Client: The target is the bacterial IS66 family insertion sequence element accessory protein TnpB.

Target sequence: MRRLPATVYVAMKPVNLHLSFDRLAGIVRSELRGDPRGEAAFVFHNRRGTHLKILWFDGSGYCIFYKRLDRGMYRIPLAIPAGATRVSVSSRELELLLEGIDRRTLRAARRSVRSSRIRSVGRSSKK

Starting minibinder: QEYMQPPLFPSNDPNKFYIALARRTRDGGYFVDLVLFDKRTGKATLVSEFYVPADEPLYDAIKSRIRELEQ

The predicted pose of the binder on its target:
């Protein structure tokens, strides 16, 4: 794995990943309030969540890491609080993000919530 | 109502991770169902349910809850 800067931000909105190095750097400046030539890396994803680019500057040039998942989707943080354009992630969170998960995993998670609620009707749970 | 792309969070067990199923309330807060997924077995288990007020950063609240669960 290529060495990334320690600070990694994820762009909250999807982008067109055909955009060039300079266009993605422009997005960092104009939309993410970042310095694309600074010491942070910036993660972008497409609308479907199947493709991801990481942009950073290594002192001599812009670098891009580009990955397409064969199966499943990247699980990108939502914009929280409202209006946030980026969120920082730790290296452990980035590793998990880059792995993605498939729809079967997400369905299993949703099923576990439904099953628990049926069994726990009348509990002190907020729902 | 849930997020379209629910976020994932690391577990202290490398074979597991959390899935946060959150739905926004009318007041701008979130109800969160926190599910622990085991990659080895494919088993998903609901481990916590909690509310996050609108003025509290959602991701920080989820991370704090995970730290409490893993103590």
């Amino acid at each position: 794995m290529r060495r990334l800067p320690a600070t990694v931000y994820v762009a909250m909105k999807p982008v067109n990943l055909h955009l060039s190095f300079d266009r993605l750097a422009g997005i960092v400046r104009s939309e993410l309030r970042g310095d694309p030539r600074g010491e942070a890396a910036f993660v972008f994803h497409n609308r479907r969540g199947t493709h991801l680019k990481i942009l950073w500057f290594d002192g001599s040039g812009y670098c891009i890491f580009y990955k397409r998942l064969d199966r499943g989707m990247y699980r990108i943080p939502l914009a929280i609080p409202a209006g946030a354009t980026r969120v920082s992630v730790s290296s452990r969170e980035l590793e998990l993000l880059l792995e993605g998960i498939d729809r079967r995993t997400l369905r299993a998670a949703r099923r576990s919530v439904r099953s628990s609620r049926i069994r726990s009707v009348g509990r002190s749970s907020k729902k | 109502q849930e997020y379209m792309q629910p976020p994932l969070f690391p577990s202290n067990d490398p074979n597991k991770f959390y899935i946060a199923l959150a739905r926004r309330t009318r007041d701008g807060g979130y109800f969160v169902d926190l599910v622990l997924f085991d990659k080895r077995t494919g088993k998903a288990t609901l481990v916590s349910e909690f509310y996050v007020p609108a003025d509290e950063p959602l991701y920080d609240a989820i991370k704090s809850r995970i730290r409490e669960l893993e103590q």

Consultant: Every structure and outcome here is computed by a prediction model, not measured.

Client: What do the binder changes L21I and F31Y do?

Consultant: Predicted binding is about the same, so the starting design remains the incumbent. On the binder's second strand, Ile21 rests against target Ala109 and Arg110, just as leucine does. Neither ring at position 31 makes steady contact with the target.

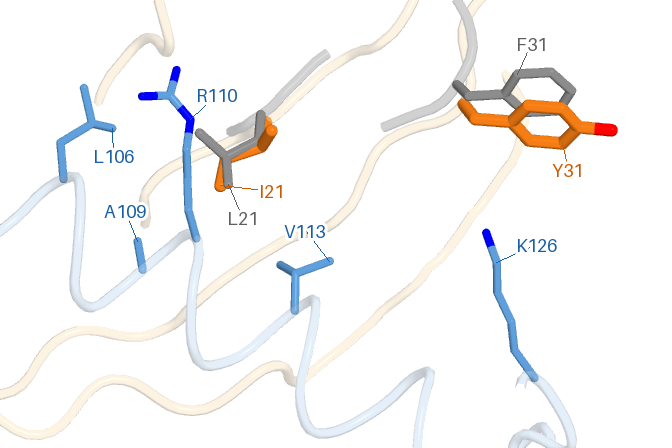
L21I and F31Y with target Ala109 and Arg110, showing old side chains in gray, new ones in orange and target residues in blue. In every panel, a dashed line is a polar contact in that particular model; the text goes by what most predictions agree on, which may be fewer bonds.

Client: How about L8F with Y59R?

Consultant: The pair is predicted to bind better and becomes the incumbent. Phe8 keeps leucine's contacts with target Arg75, Leu96 and Ile101 and adds Leu97. On the binder's helix, Arg59 trades tyrosine's contacts with target Pro77 and Leu78 for a salt bridge to Glu93 and a hydrogen bond to the Ser88 backbone. Either change could be responsible.

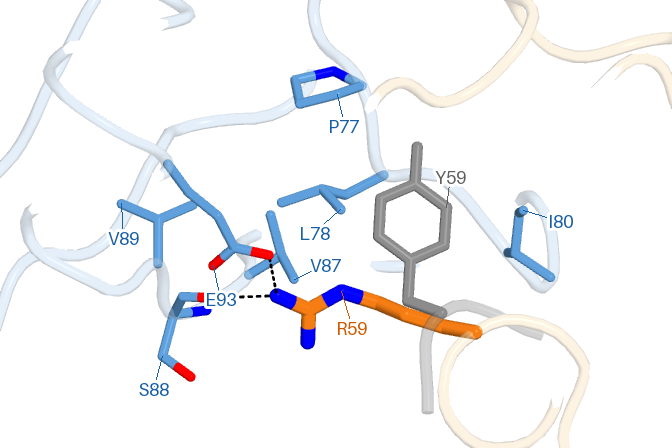
Y59R with target Pro77, Leu78, Ser88 and Glu93.

Client: What happens with K39V, R59E and K63G?

Consultant: A large predicted loss. The model cannot place this variant reliably, so its contacts are unknown. The incumbent's Lys39 pairs with target Glu99, and its Arg59 and Lys63 with target Glu93. Removing those positive charges while adding a negative one plausibly spoils the match to this acidic surface.

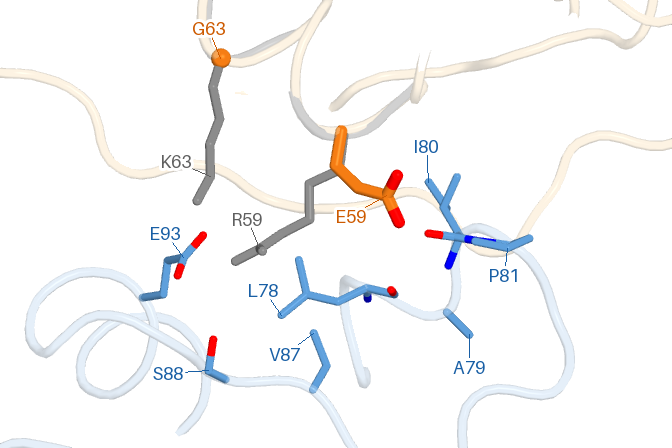
R59E and K63G laid onto the earlier design's pose, with target Ser88 and Glu93.

Client: And F17L, L21Y and E49M?

Consultant: This variant is far less likely to bind, by the model, and its placement is again uncertain. It shrinks the side chain lying on target Leu96, Ile101 and Thr105, enlarges the one beside Ala109 and Arg110, and removes a charge paired with Arg117. Any of these might contribute.

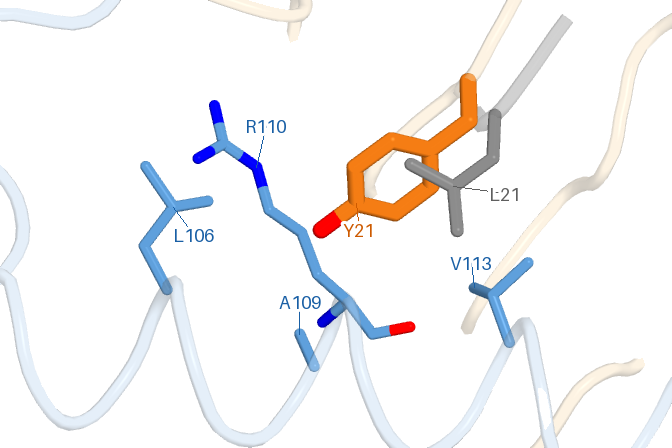
L21Y with target Ala109 and Arg110.

Client: What about D33E, A44M and K63Q?

Consultant: They are computed to be strongly unfavorable. Glu33 preserves aspartate's contacts with target Val113 and Arg117. Met44 reaches beyond target Ala108 to Thr105 and Ala109, while Gln63 gives up the salt bridge to target Glu93. Methionine may crowd the target helix where alanine fits, but this round cannot separate the causes.

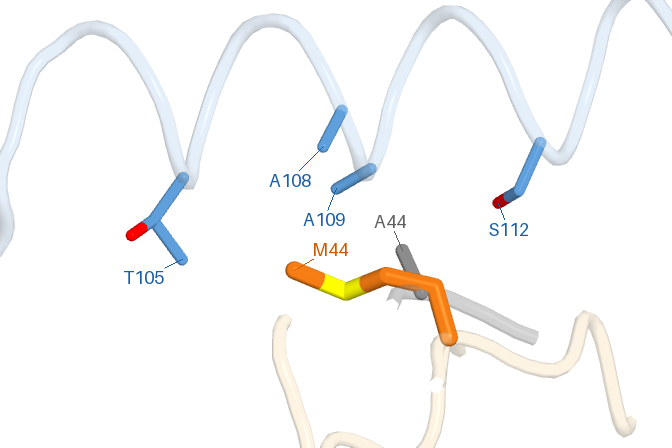
A44M with target Thr105, Ala108 and Ala109.

Client: How does Q5W fare alone?

Consultant: It is predicted to bind worse. The binder's loop residue Gln5 hydrogen-bonds to target Arg75, whereas tryptophan lies against target Val10, His45, Leu78 and Leu97. The binder shifts: its Tyr3 gains contacts, but Phe8 leaves target Arg75 and Arg59 loses its bond to target Ser88. Accommodating the big ring seems to cost more than it returns.

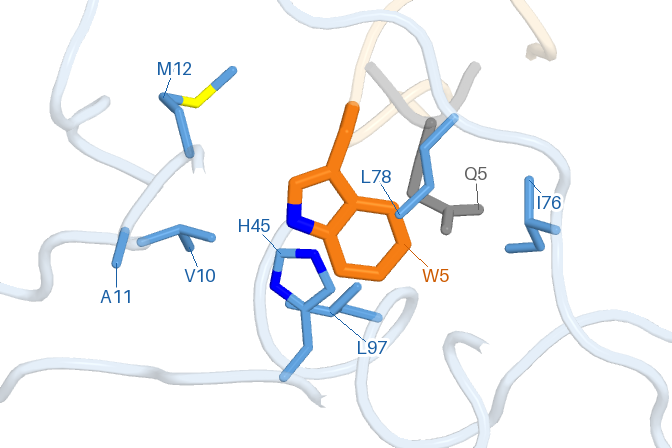
Q5W with target Val10, His45, Leu78 and Leu97, the old binder laid onto the new pose.

Client: And P7Q?

Consultant: A predicted gain, and it is carried forward. Pro7, on the binder's first strand, only grazes target Pro77. Glutamine nestles against target Pro77 and Leu78 and hydrogen-bonds to the Leu78 backbone. That bond, which proline's side chain cannot offer, probably helps, even though some contacts elsewhere lapse.

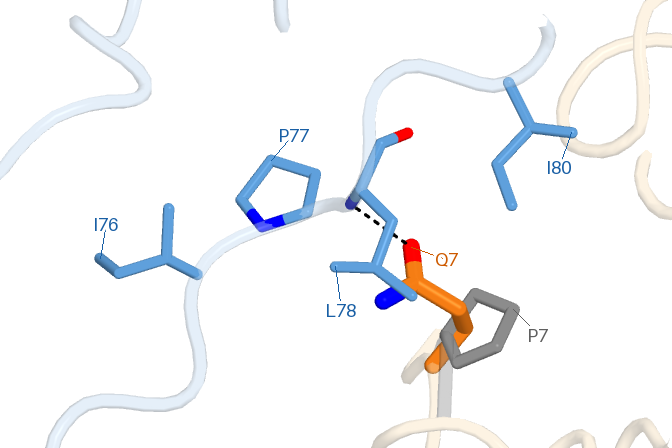
P7Q with target Pro77 and Leu78.

Client: What does P6I do next door?

Consultant: The design becomes less likely to bind, by the model. Pro6 sits against target Leu106, while isoleucine only brushes Leu106 and Arg110. Binder Gln7 also loses its hold on target Leu78, suggesting that the rigid proline positions its neighbor.

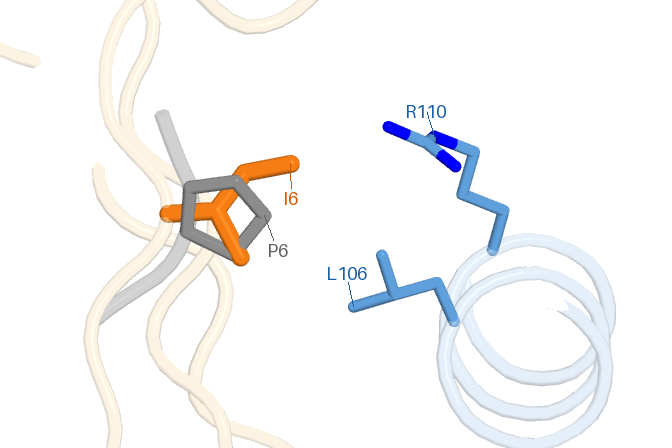
P6I with target Leu106 and Arg110.

Client: What comes of F8V with R59Y?

Consultant: Predicted binding holds level, and the incumbent stays. Val8 keeps target Ile101 and exchanges Arg75 and Leu106 for Leu96. Tyr59 replaces the salt bridge to target Glu93 with a hydrogen bond and leans on Pro77 and Val87. These trades may offset each other.

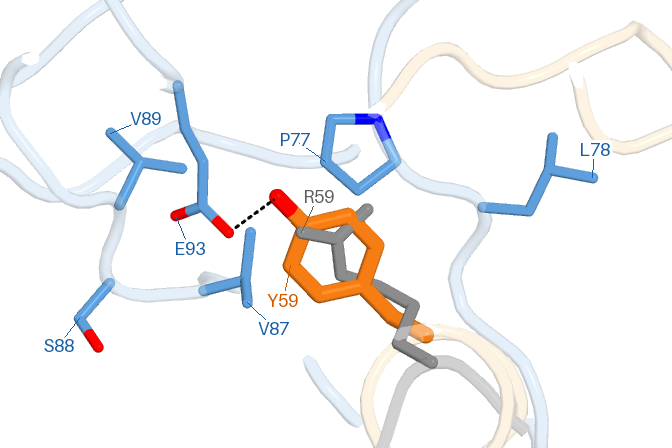
R59Y with target Pro77, Val87 and Glu93.

Client: And D33T?

Consultant: It is computed to be roughly neutral and is not kept. On the binder's third strand, threonine still touches target Val113 and offers Arg117 a hydrogen bond in place of a salt bridge. A full charge appears unnecessary here.

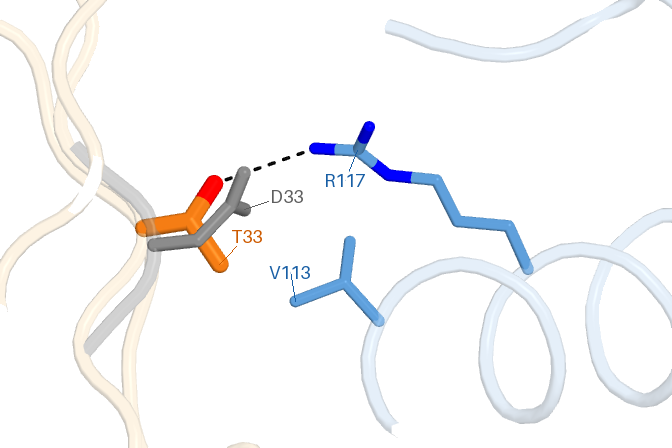
D33T with target Val113 and Arg117.

Client: How do Q5L, L58V and R59F turn out?

Consultant: They are predicted to bind far worse. Phe59 cannot pair with target Glu93 and only skims Ile80. Val58 loses leucine's faint contact with target Ile80, and Leu5 gains just a glancing one with target Arg75. Unlike tyrosine, phenylalanine has no hydroxyl to offer, which may matter, though its effect is not isolated.

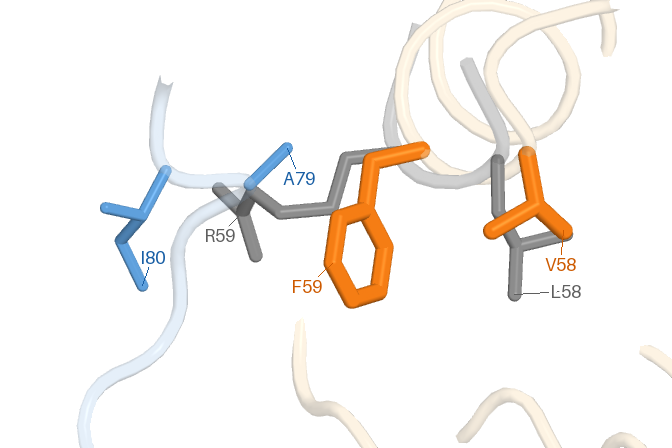
R59F and L58V with target Ala79 and Ile80, the old binder laid onto the new pose.

Client: What about E49D with K63Q?

Consultant: There is no clear predicted difference, so neither is adopted. Asp49 loses the salt bridge to target Arg117, and Gln63 the one to target Glu93. Both bridges look dispensable, perhaps because binder Asp33 and Arg59 serve the same partners. This also hints that D33E or A44M drives the earlier loss involving K63Q.

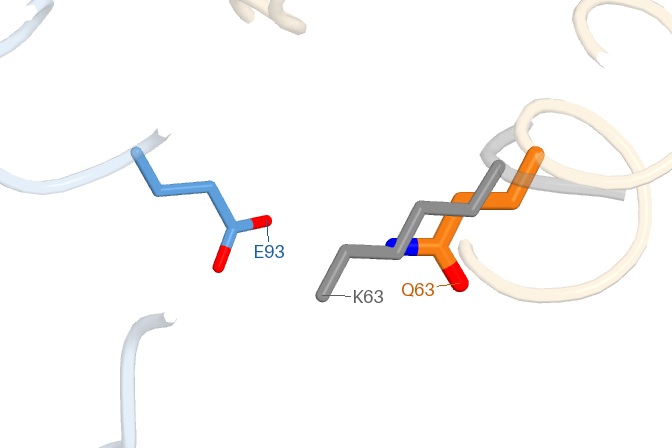
K63Q with target Glu93.

Client: And P6K with L58D?

Consultant: The result is a predicted loss. Lys6 still reaches target Leu106 but brings a positive charge near Arg110, and Asp58 sets a charge against the target's nonpolar Ile80. As with P6I, binder Gln7 loses its hydrogen bond to target Leu78, which fits a supporting role for the proline.

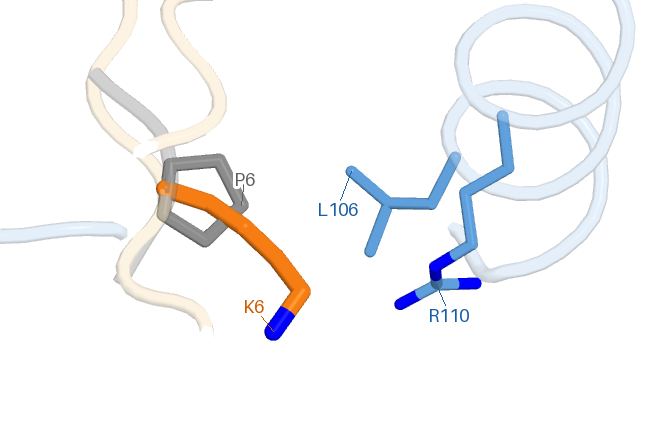
P6K with target Leu106 and Arg110.

Client: What do Q7M, F8Y and I19Y give?

Consultant: A design much less likely to bind, by the model. Met7 abandons target Pro77 and Leu78, while Tyr8 keeps phenylalanine's partners. Tyr19 spreads from target Ala109 to Arg110 and Val113, and binder Leu21 and Pro6 lose their former contacts on that helix. The missing Gln7 bond and crowding at position 19 are both plausible causes.

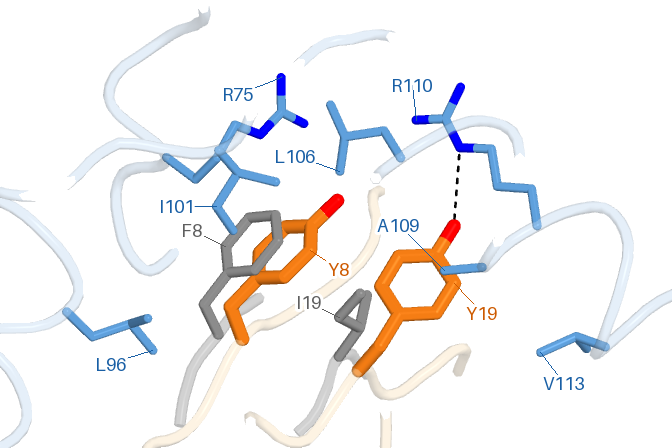
F8Y and I19Y with target Arg75, Ile101, Ala109, Arg110 and Val113.

Client: How about F8L, L21E and L46H?

Consultant: Together they are computed to be favorable, making a new incumbent. Leu8 returns to target Arg75, Leu96 and Ile101. Glu21 forms a salt bridge with target Arg110, where leucine offers only nonpolar contact. His46, on the fourth strand, settles against target Ser112, Val113 and Ser116, which leucine scarcely reaches, and hydrogen-bonds to Ser116. Polar partners seem to suit this stretch of helix, though no single change can claim the credit.

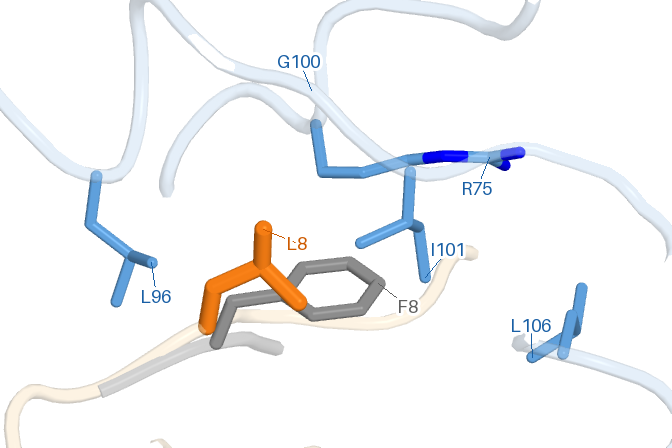
F8L with target Arg75, Leu96 and Ile101.

Client: And A54K?

Consultant: The prediction hardly moves, so alanine stays. Either residue in this binder loop only brushes target Pro81, apparently too peripheral to matter.

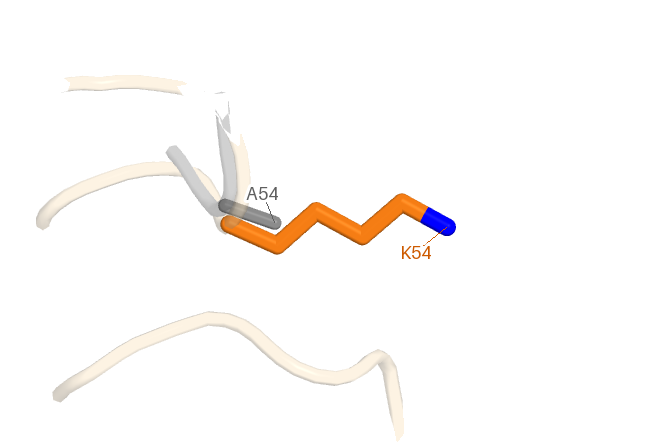
A54K, with no target residue close enough to be drawn.

Client: What happens with R23Y and K39L?

Consultant: That pair is predicted to bind worse. Tyr23 removes a positive charge near target Arg117 but makes no steady contact, and Leu39 forfeits the salt bridge to target Glu99. Binder Ile19 also moves from target Ala109 to Ile101. The lost bridge may outweigh any relief from repulsion.

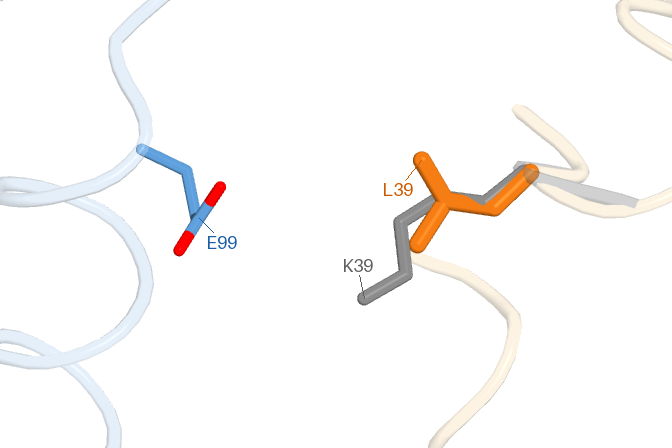
K39L with target Glu99.

Client: And Y3I, E21V and R59Y?

Consultant: They bring a large predicted loss. Ile3 drops tyrosine's light contacts with the target helix, and Val21 loses target Arg110. Tyr59 lies against target Pro77, Val87, Val89 and Glu93 without arginine's salt bridge, and binder Glu49 parts from target Arg117. Since Tyr59 is tolerated in an earlier round, the combined loss of charge pairs is a likelier explanation than tyrosine alone.

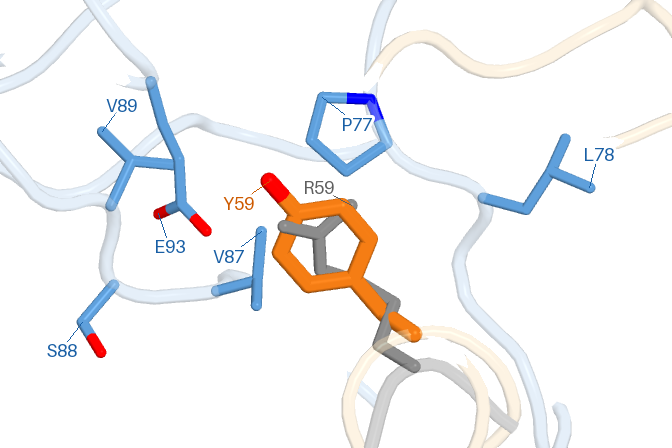
R59Y with target Pro77, Val87, Val89 and Glu93.

Client: What does F17M do?

Consultant: Predicted binding is essentially unchanged, and the incumbent stands. Methionine covers target Leu96 and Ile101 as phenylalanine does, so nonpolar bulk seems sufficient without a ring.

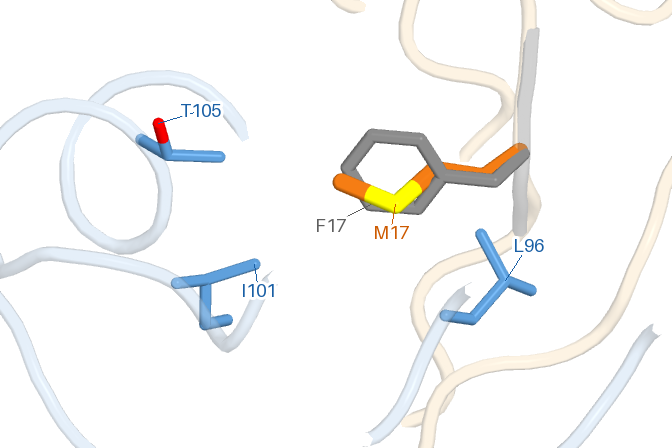
F17M with target Leu96, Ile101 and Thr105.

Client: Which design comes out best overall?

Consultant: The one carrying P7Q, L21E, L46H and Y59R, with position 8 back at leucine. It is predicted to bind far better than the start, and its interface is modelled with confidence.

Final sequence: QEYMQPQLFPSNDPNKFYIAEARRTRDGGYFVDLVLFDKRTGKATHVSEFYVPADEPLRDAIKSRIRELEQ

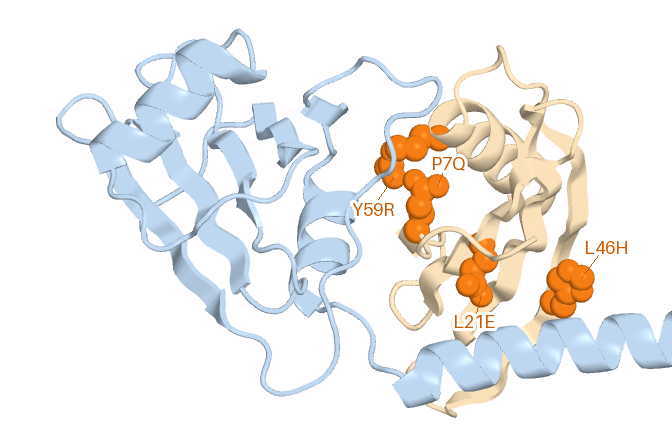
The final complex, with the target pale blue, the binder pale orange and side chains that differ from the start as orange spheres.

Client: So what does this target want from a binder?

Consultant: The predictions favor a nonpolar center with well-matched polar partners around it. Binder positions 8 and 17 cover target Leu96 and Ile101 and accept several hydrophobic side chains. Single changes give the clearest support to Gln7, bonded to the target's Leu78 backbone, and to Pro6 beside it.

Evidence from combined changes favors positive Arg59 and Lys39 facing target Glu93 and Glu99, negative Glu21 facing target Arg110, and His46 bonding to target Ser116. The salt bridges from binder positions 33, 49 and 63 appear more negotiable.

The predictions argue against replacing Pro6, putting tryptophan at position 5, or stripping the charge pairs at 21, 39 and 59. More tentatively, they discourage extra bulk at binder positions 19, 21 and 44, where the sheet lies close to the target helix around Ala108 and Ala109.